Student: The target is a carrier domain-containing protein from Burkholderia: MSNRNDIKDVQAWLVDACGALGLRIESADSDFFEAGGTSITAVKLLSRVEGHFGEDALTPEALFEQSRLSDIASHIVKHGETRAS

The starting design is a 67-residue minibinder: SNNRKEQFKRFIDAALEIKRKVPDDDEAIKKRAREIIKEMAEEYDLDEEDQELLLPRMVRSVKRMLR

This is the structural model for those sequences.
């Protein structure tokens, strides 16, 4: 289990998750919507983040306002939880 | 282009509209959300699977706002 306070681990997780959703992601500097993100992939990303980092780790408003993956990662680090285990 | 981002803004604005105008009643919230999602589907060419994905997330957003 990655260190949830490690911004680089969260950035790597996001790059992989967005790639799995079909987006063209080159790095954490990529913008979710410019890389091809839609409202549907946004909902799917929110669900994946909730499952991995906790229910309140990312909100639709936060994703809209700070859509660069590095900014999203910073938000998750501040608000997310790792699973108990 | 930011057209995709504007579509997501429509989702966010819909949740805010429901929170402001619809009673805190699960069936009323779901009913209004379905109506707005049908409008979005026509505007953005969303299929039924897309609409089924949007509905529970929109309801969740409204419920989070209503605490």
């Amino acid at each position: 289990m990655s260190n949830r306070n490690d911004i680089k681990d969260v950035q790597a997780w996001l790059v992989d998750a967005c790639g799995a959703l079909g987006l063209r992601i080159e790095s954490a500097d990529s913008d979710f919507f410019e890389a091809g993100g839609t409202s549907i992939t946004a909902v799917k990303l929110l669900s994946r983040v909730e499952g991995h980092f906790g229910e309140d780790a990312l909100t639709p408003e936060a994703l809209f306002e700070q859509s660069r993956l590095s900014d999203i990662a910073s938000h998750i680090v501040k608000h997310g939880e790792t699973r108990a285990s | 282009s930011n057209n995709r981002k504007e579509q997501f803004k429509r989702f966010i604005d819909a949740a805010l509209e429901i929170k402001r105008k619809v009673p805190d009643d699960d069936e009323a919230i779901k009913k209004r959300a379905r109506e707005i999602i049908k409008e979005m589907a026509e505007e953005y060419d969303l299929d039924e699977e897309d609409q089924e994905l949007l509905l529970p997330r929109m309801v969740r957003s409204v419920k989070r706002m209503l605490r």

How does it sit?

Tutor: The structures and binding effects are computed, not measured, and may be mistaken. On the binder's first helix, Phe8 nestles among target Phe33, Ser39, Ala42, Pro60, Leu63 and Phe64, with binder Phe11 and Ile12 alongside. The third helix covers target Ile40 and Val43 and pairs arginines with target Glu50 and Glu55.

Student: Binder Asp50, on the third helix, rests against target Ile40. Which direction does affinity move with glutamate in its place?

Tutor: Nowhere, by prediction, so the baseline stays. The longer acid still meets that isoleucine and apparently adds little. Binder Arg60 loses its salt bridge to target Glu55.

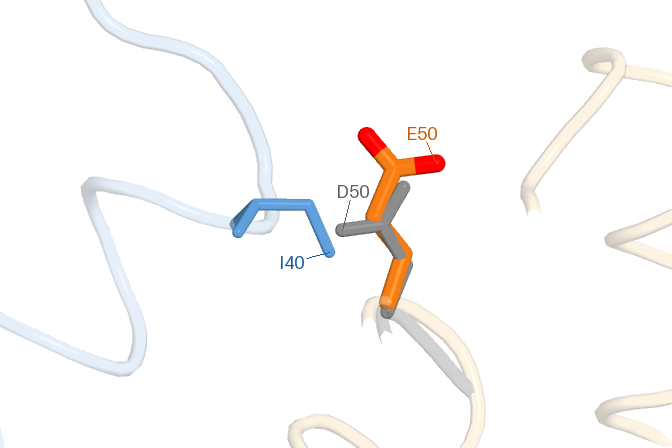
Glutamate (orange) in place of binder Asp50 (gray), beside target Ile40 (blue). Dashes in these pictures mark polar contacts in a single prediction; a bond that most other predictions lack is treated as absent in the text.

Student: Is the variant with isoleucine in place of Phe8, in that largely hydrophobic cluster, a poorer binder?

Tutor: Yes, it is predicted to be far poorer, and is dropped. Isoleucine reaches only target Phe33 and Phe64. A shorter, branched side chain probably cannot fill the space the ring occupies.

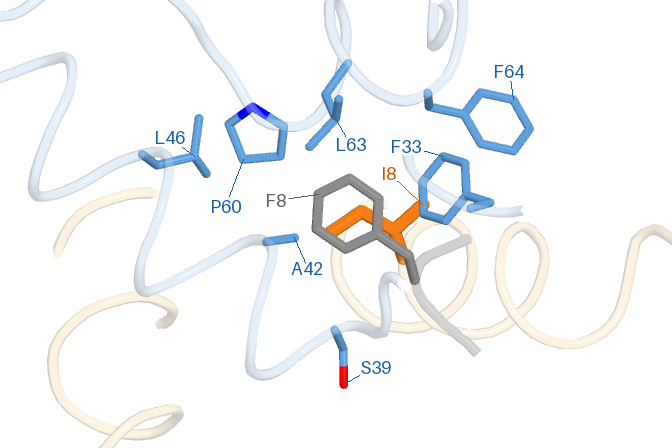
Isoleucine in place of Phe8, with target Phe33, Ser39, Ala42, Leu46, Pro60, Leu63 and Phe64.

Student: Binder Ala14, on the first helix, has no lasting target contact. How does glycine in its place alter recognition?

Tutor: Predicted recognition improves, making this the baseline. Glycine makes no steady contact either, but binder Leu54 now meets target Ser39. The helices may settle differently, though the contacts give no firm explanation.

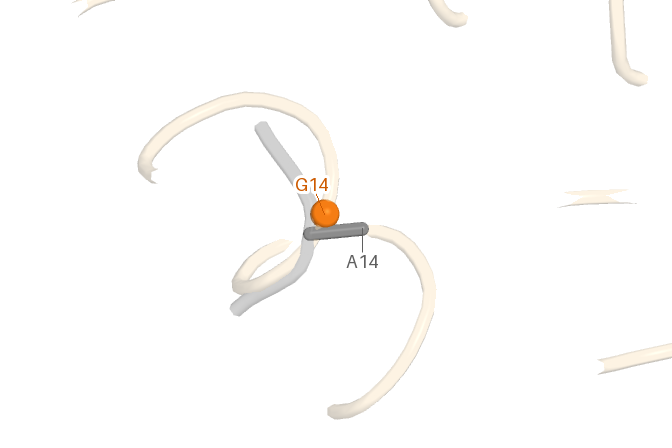
Glycine in place of Ala14, with no target residue near enough to draw.

Student: Binder Ser61, on the third helix, grazes target Pro60 and Glu61. Where does affinity go with tyrosine in its place?

Tutor: Computed affinity stays put, as does the baseline. The ring lies on target Pro60 and binder Phe8 reaches target Leu46, but extra contact brings no clear benefit.

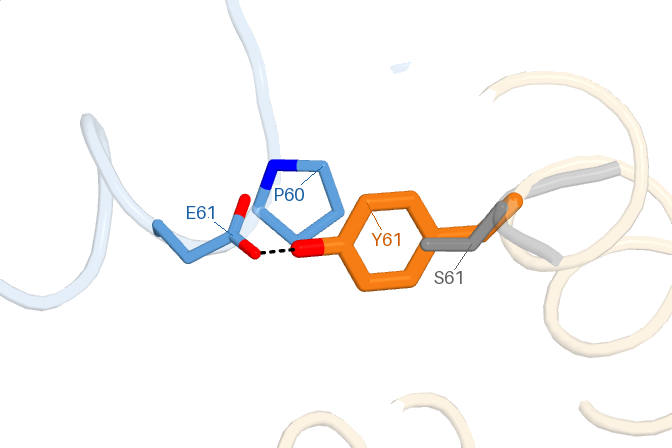
Tyrosine in place of Ser61, beside target Pro60 and Glu61.

Student: Take glycine in place of Arg4, glutamine in place of Leu16, and both Glu50 and Tyr61 in the binder again. On the first helix, Arg4 hydrogen-bonds to the backbone of target Phe33 and Gly37 and lies along the Gly36 to Thr38 loop, while Leu16 has no steady partner. Is this a poorer binder?

Tutor: No, it is predicted to bind better and becomes the baseline. Gly4 only skims the loop, and Gln16 hydrogen-bonds to target Glu61. Binder Glu50, Tyr61 and Phe8 meet target Ile40, Pro60 and Leu46, respectively. The repeated substitutions make little difference singly, so the new polar contact or shedding the bulky arginine may matter, but neither is isolated.

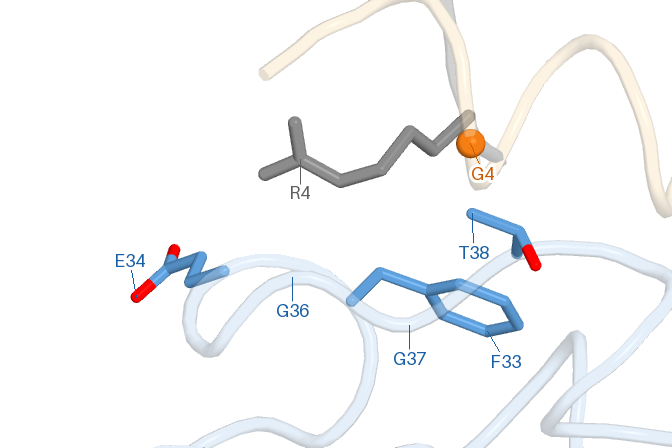
Glycine in place of Arg4, with target Phe33, Glu34, Gly36, Gly37 and Thr38.

Student: How does serine in place of Asp25, a loop residue away from the interface, alter recognition?

Tutor: Modelled recognition is unchanged, and the baseline holds. Serine is likewise out of reach, which probably explains it.

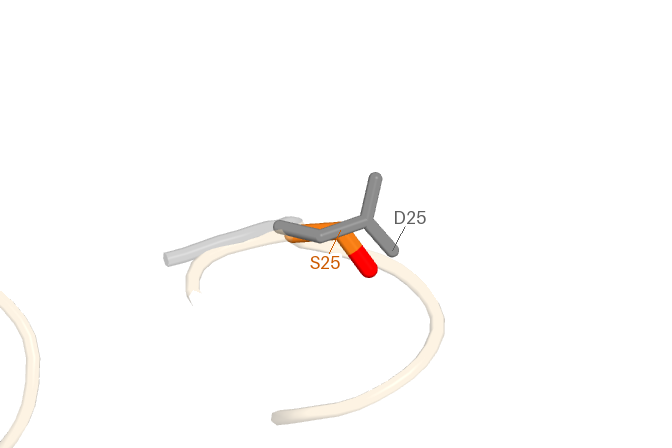
Serine in place of Asp25, with no target residue near enough to draw.

Student: Binder Lys9, on the first helix, leans on target Phe64. Which way does glutamine in its place move affinity?

Tutor: Neither way, in the prediction, so lysine stays. Glutamine leans on the same ring, suggesting that the side chain's carbon stem matters more than its charge.

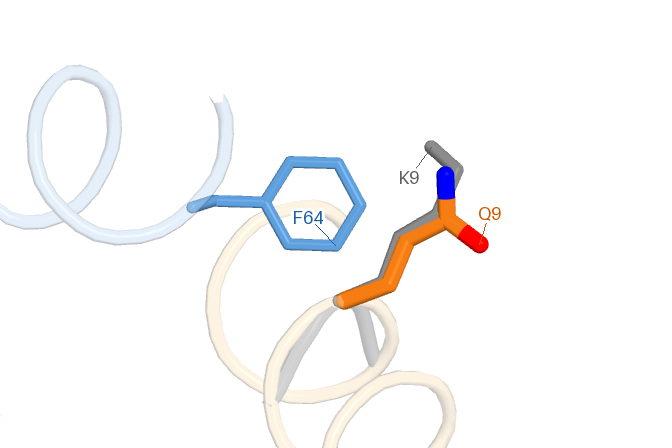
Glutamine in place of Lys9, beside target Phe64.

Student: Consider phenylalanine in place of Lys5, valine in place of Leu54 and asparagine in place of Tyr61. Lys5 touches target Phe33 and Phe64, hydrogen-bonding to the latter's backbone. Leu54 covers target Ser39, Ile40 and Val43, and Tyr61 covers target Pro60. Is binding poorer?

Tutor: Yes, predicted binding is poorer, and the baseline stands. Phe5 keeps both rings without the hydrogen bond, and Val54 scarcely reaches target Ile40. Asn61 retains the proline and bonds to target Glu61, while binder Arg64 shifts from target Asp56 toward Thr59 and Glu61. Thinner packing at binder position 54 is one plausible cause.

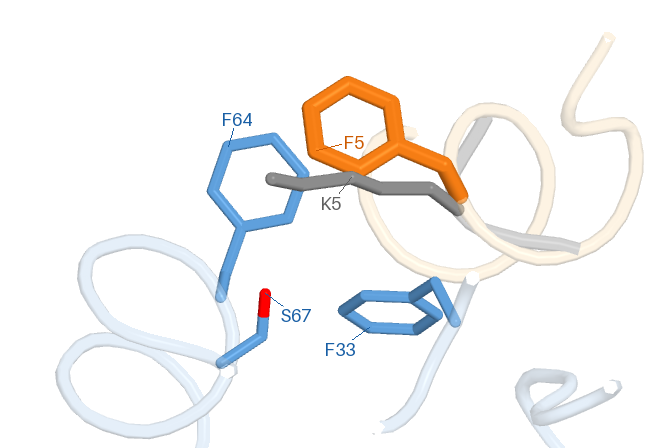
Phenylalanine in place of Lys5, with target Phe33, Phe64 and Ser67.

Student: Binder Phe11 touches target Val43, Gln16 bonds to target Glu61, second-helix Met40 brushes target Ser39, and terminal Arg67 pairs with target Glu55 and Asp56. How does recognition respond to alanine in place of Phe11, tyrosines in place of Gln16 and Met40, and lysine in place of Arg67?

Tutor: It worsens greatly in the prediction, so none is kept. Tyr16 still bonds to target Glu61, but Ala11, Tyr40 and Lys67 make no steady contact. Losing both hydrophobic cover and salt bridges probably hurts, in unknown proportions.

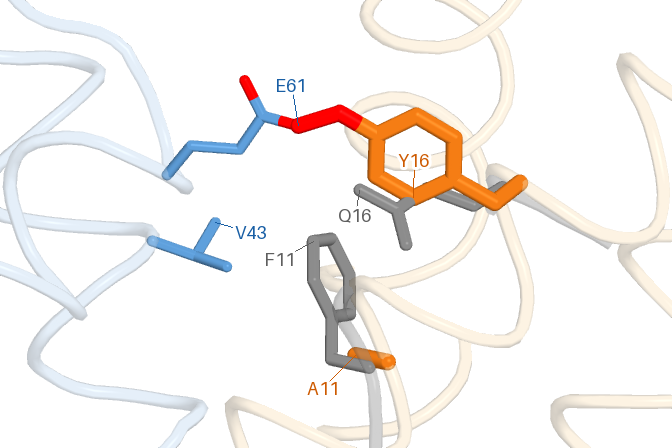
Tyrosine in place of Gln16 and alanine in place of Phe11, with target Val43 and Glu61.

Student: Binder Gln7 hydrogen-bonds to the backbone and side chain of target Ser39, while binder Lys5, Glu50 and Arg67 sit as described. Where does affinity go with aspartate in place of Lys5, tyrosine in place of Gln7, arginine in place of Glu50 and histidine in place of Arg67?

Tutor: Steeply downward, by prediction, and the baseline remains. This variant cannot be placed reliably on the target, so no new contacts can explain the result. Disturbing several interface positions together may be too much.

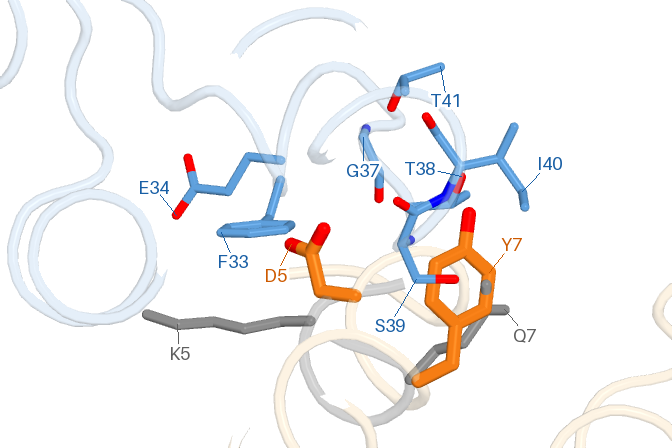
Aspartate in place of Lys5 and tyrosine in place of Gln7, overlaid on the baseline's pose near target Phe33, Glu34 and Gly37 through Thr41.

Student: On the third helix, Arg57 touches target Val43 and Ser47 and pairs with target Glu50, Arg60 pairs with target Glu50 and Glu55, and Leu66 has no steady partner. Is binding poorer with alanine in place of Arg57, lysine in place of Arg60 and methionine in place of Leu66?

Tutor: No, it is expected to be better, and this becomes the baseline. Ala57 keeps target Val43, Lys60 keeps target Glu50, and Met66 stays off the interface. Several polar links disappear, so the contacts do not explain the gain. Less crowding among long, positive side chains is one possibility.

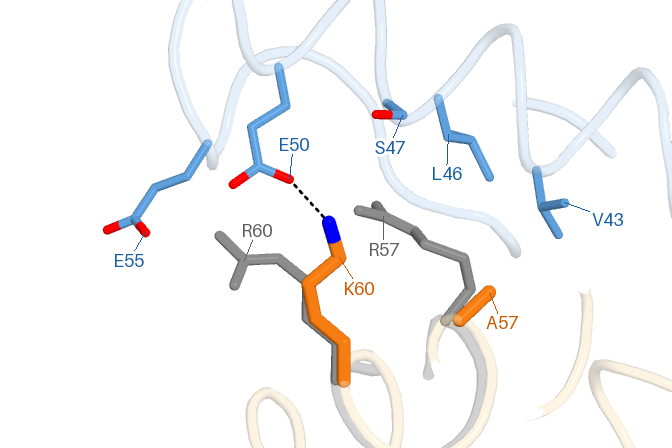
Alanine in place of Arg57 and lysine in place of Arg60, with target Val43, Leu46, Ser47, Glu50 and Glu55.

Student: How does restoring aspartate in place of binder Glu50, against target Ile40, alter recognition?

Tutor: Predicted recognition is unchanged, so glutamate stays. Aspartate keeps that contact, and binder Tyr61 gains a hydrogen bond as Arg64 loses one. Either acid seems to serve.

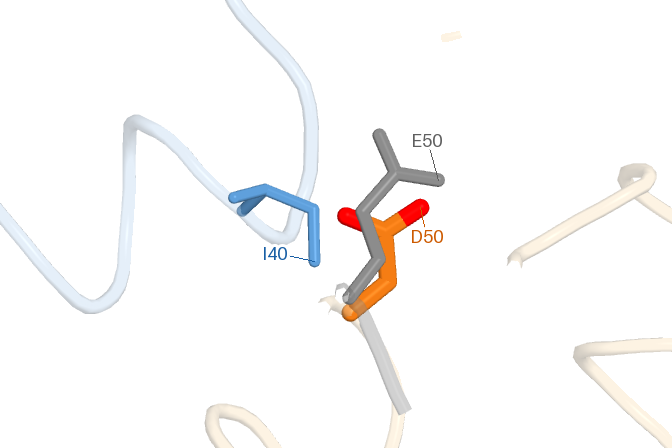
Aspartate in place of binder Glu50, beside target Ile40.

Student: Which direction does affinity move with tyrosine in place of Ala57, which touches target Val43?

Tutor: Computed affinity holds level, and alanine stays. Tyrosine spans target Val43, Leu46 and Glu50, hydrogen-bonding to the last, while binder Arg64 loses a backbone bond to target Glu55. The gains may be offset by the cost of fitting the ring.

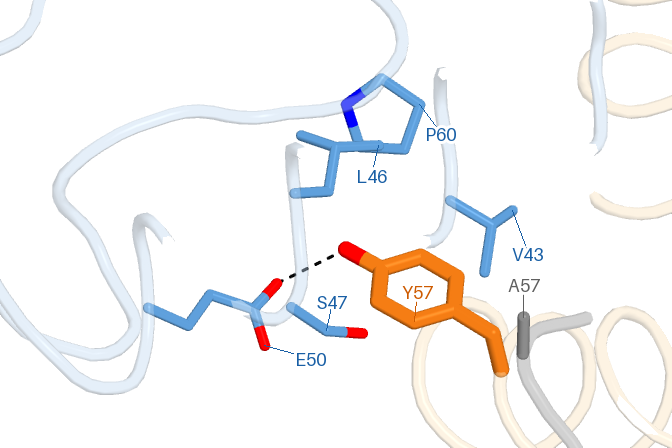
Tyrosine in place of Ala57, with target Val43, Leu46, Ser47, Glu50 and Pro60.

Student: Take isoleucine in place of Gln7, glutamate in place of Gln16, glutamine in place of Met40 and arginine in place of binder Glu50. Gln7 bonds to target Ser39, which Met40 brushes. Gln16 now just grazes target Glu61, and binder Glu50 meets target Ile40. Is this a poorer binder?

Tutor: Yes, by prediction, and it is set aside. Ile7 loses the hydrogen bonds, Glu16 brings negative charge near target Glu61, Gln40 has no steady contact, and Arg50 still meets target Ile40. Repulsion and lost polar contacts could both contribute.

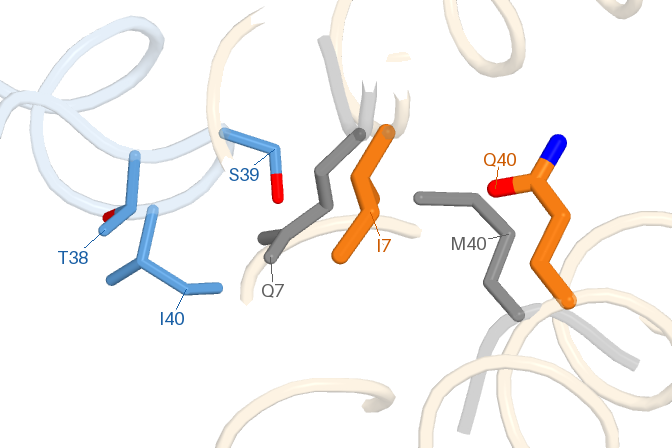
Isoleucine in place of Gln7 and glutamine in place of Met40, with target Thr38, Ser39 and Ile40.

Student: Binder Lys5 lies on target Phe33 and Phe64, Leu54 on target Ser39, Ile40 and Val43, and Ala57 on that same valine. How do tyrosine in place of Lys5, methionine in place of Leu54 and valine in place of Ala57 alter recognition?

Tutor: Modelled recognition worsens sharply, so the baseline holds. Tyr5 and Val57 keep their partners, while Met54 loses target Val43. That hardly explains so large a fall, though poorer fit and valine's weak preference for helices may contribute.

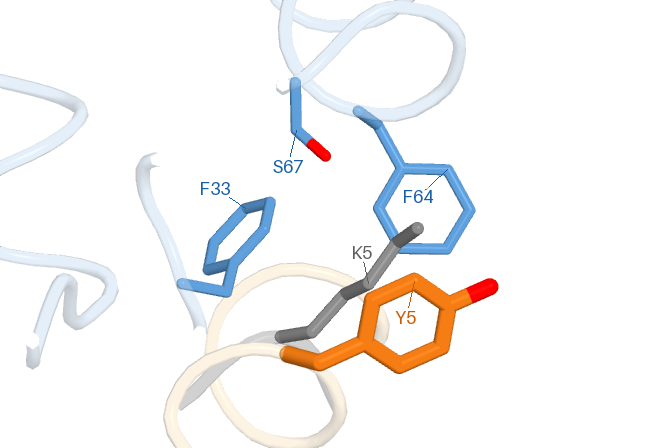
Tyrosine in place of Lys5, with target Phe33, Phe64 and Ser67.

Student: Where does affinity go with alanine in place of Gln7, glycine in place of Ala41 and lysine in place of Glu42? The first bonds to target Ser39, and the others, on the second helix, lack steady contacts.

Tutor: Nowhere, in the prediction, and the baseline stays. Ala7 only brushes the serine, and the other two remain off the interface. The Gln7 hydrogen bonds therefore look dispensable, unless the accompanying substitutions compensate. That weakens them as an explanation for the Ile7 variant.

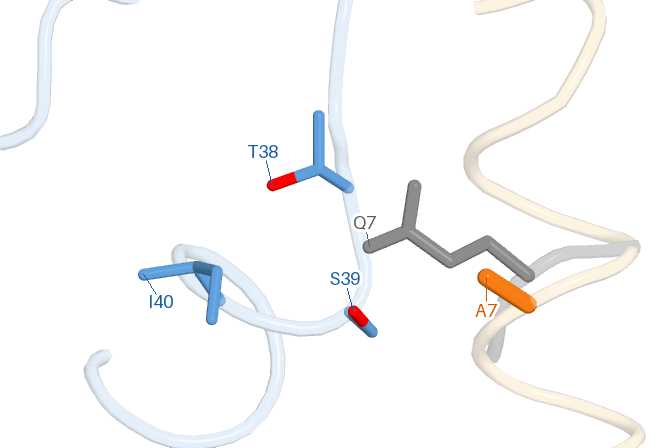
Alanine in place of Gln7, with target Thr38, Ser39 and Ile40.

Student: Consider glycine in place of Lys9, arginine in place of Met40, lysine in place of binder Glu50 and leucine in place of Tyr61. The originals touch target Phe64, Ser39 (faintly), Ile40 and Pro60, respectively. Is binding poorer?

Tutor: Yes, it is computed to be poorer, so none carries forward. Gly9 nearly loses target Phe64 and Arg40 has no steady contact, while Lys50 and Leu61 keep their partners. Binder Leu54 leaves target Val43, and binder Arg64 loses its salt bridges to target Glu50 and Glu55. Those losses, or glycine loosening the helix, may be responsible.

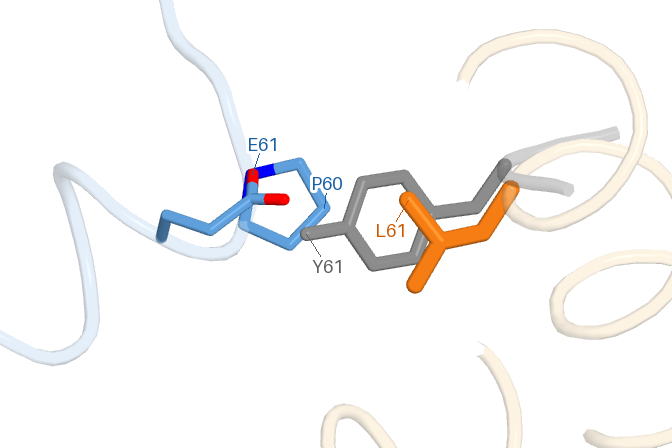
Leucine in place of Tyr61, beside target Pro60 and Glu61.

Student: In the baseline, Arg64 holds those two acids, and binder Glu50, Leu54 and Tyr61 sit as before. How does recognition change with arginine in place of Glu50, isoleucine in place of Leu54, lysine in place of Tyr61 and tyrosine in place of Arg64?

Tutor: Predicted recognition worsens, and the baseline stands. Arg50 and Ile54 touch only target Ile40. Lys61 adds a salt bridge to target Glu61, while Tyr64 rests on target Glu55 and hydrogen-bonds to target Asp56. These gains probably fail to repay the arginine's salt bridges and the leucine's wider reach.

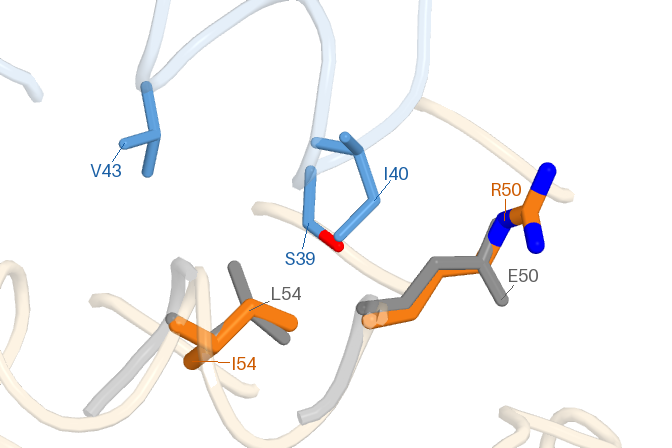
Isoleucine in place of Leu54 and arginine in place of binder Glu50, with target Ser39, Ile40 and Val43.

Student: Binder Lys9 leans on target Phe64, third-helix Leu53 skims target Ile40 and Lys44, and Arg67 pairs with target Glu55. Which way does affinity move with arginine in place of Lys9, isoleucine in place of Leu53 and proline in place of Arg67?

Tutor: Expected affinity stays put, and so does the baseline. Arg9 keeps target Phe64, Ile53 settles against target Ile40, and Pro67 loses the salt bridge. That terminal link may be minor, or offset by gains such as binder Tyr61 bonding to target Glu61.

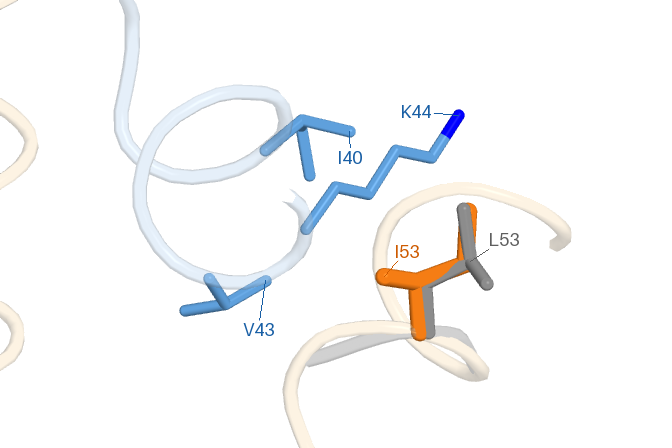
Isoleucine in place of Leu53, with target Ile40, Val43 and Lys44.

Student: Which design comes out best overall?

Tutor: The baseline carrying Gly4, Gly14, Gln16, Glu50, Ala57, Lys60, Tyr61 and Met66, predicted to bind far better than the start: SNNGKEQFKRFIDGAQEIKRKVPDDDEAIKKRAREIIKEMAEEYDLDEEEQELLLPAMVKYVKRMMR

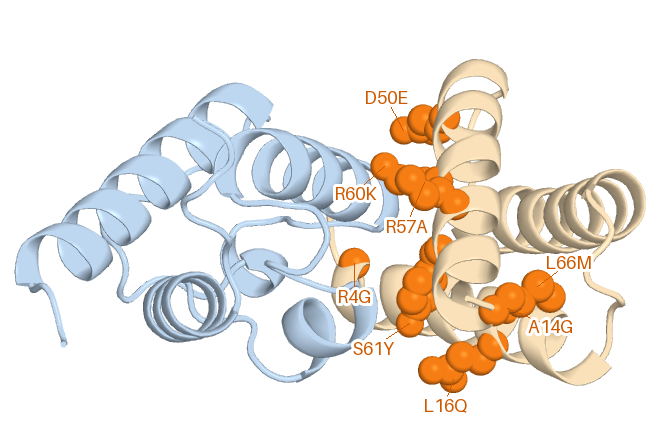
The final complex, with the target pale blue, the binder pale orange and side chains that differ from the start as orange spheres.

Student: What does this target want from a binder?

Tutor: The predictions favor a hydrophobic centre, most clearly binder Phe8 among target Phe33, Pro60, Leu63 and Phe64. Binder Phe11, Ile12 and Leu54 extend that cover, and the stems of Lys5 and Lys9 lie against the target's aromatic rings. At the edge, they favor positive side chains at binder positions 60 and 64, facing target Glu50 and Glu55. Binder position 57 accepts alanine or tyrosine, position 50 accepts either acid, and position 4 can be tiny.

They argue against trading the Phe8 ring for a smaller, branched side chain. More tentatively, since these binder substitutions come in groups, they disfavor shrinking Phe11, replacing Leu54 or Lys5, a positive charge at position 50, and an acid at position 16 beside target Glu61. Extra contacts alone do not ensure better predicted binding.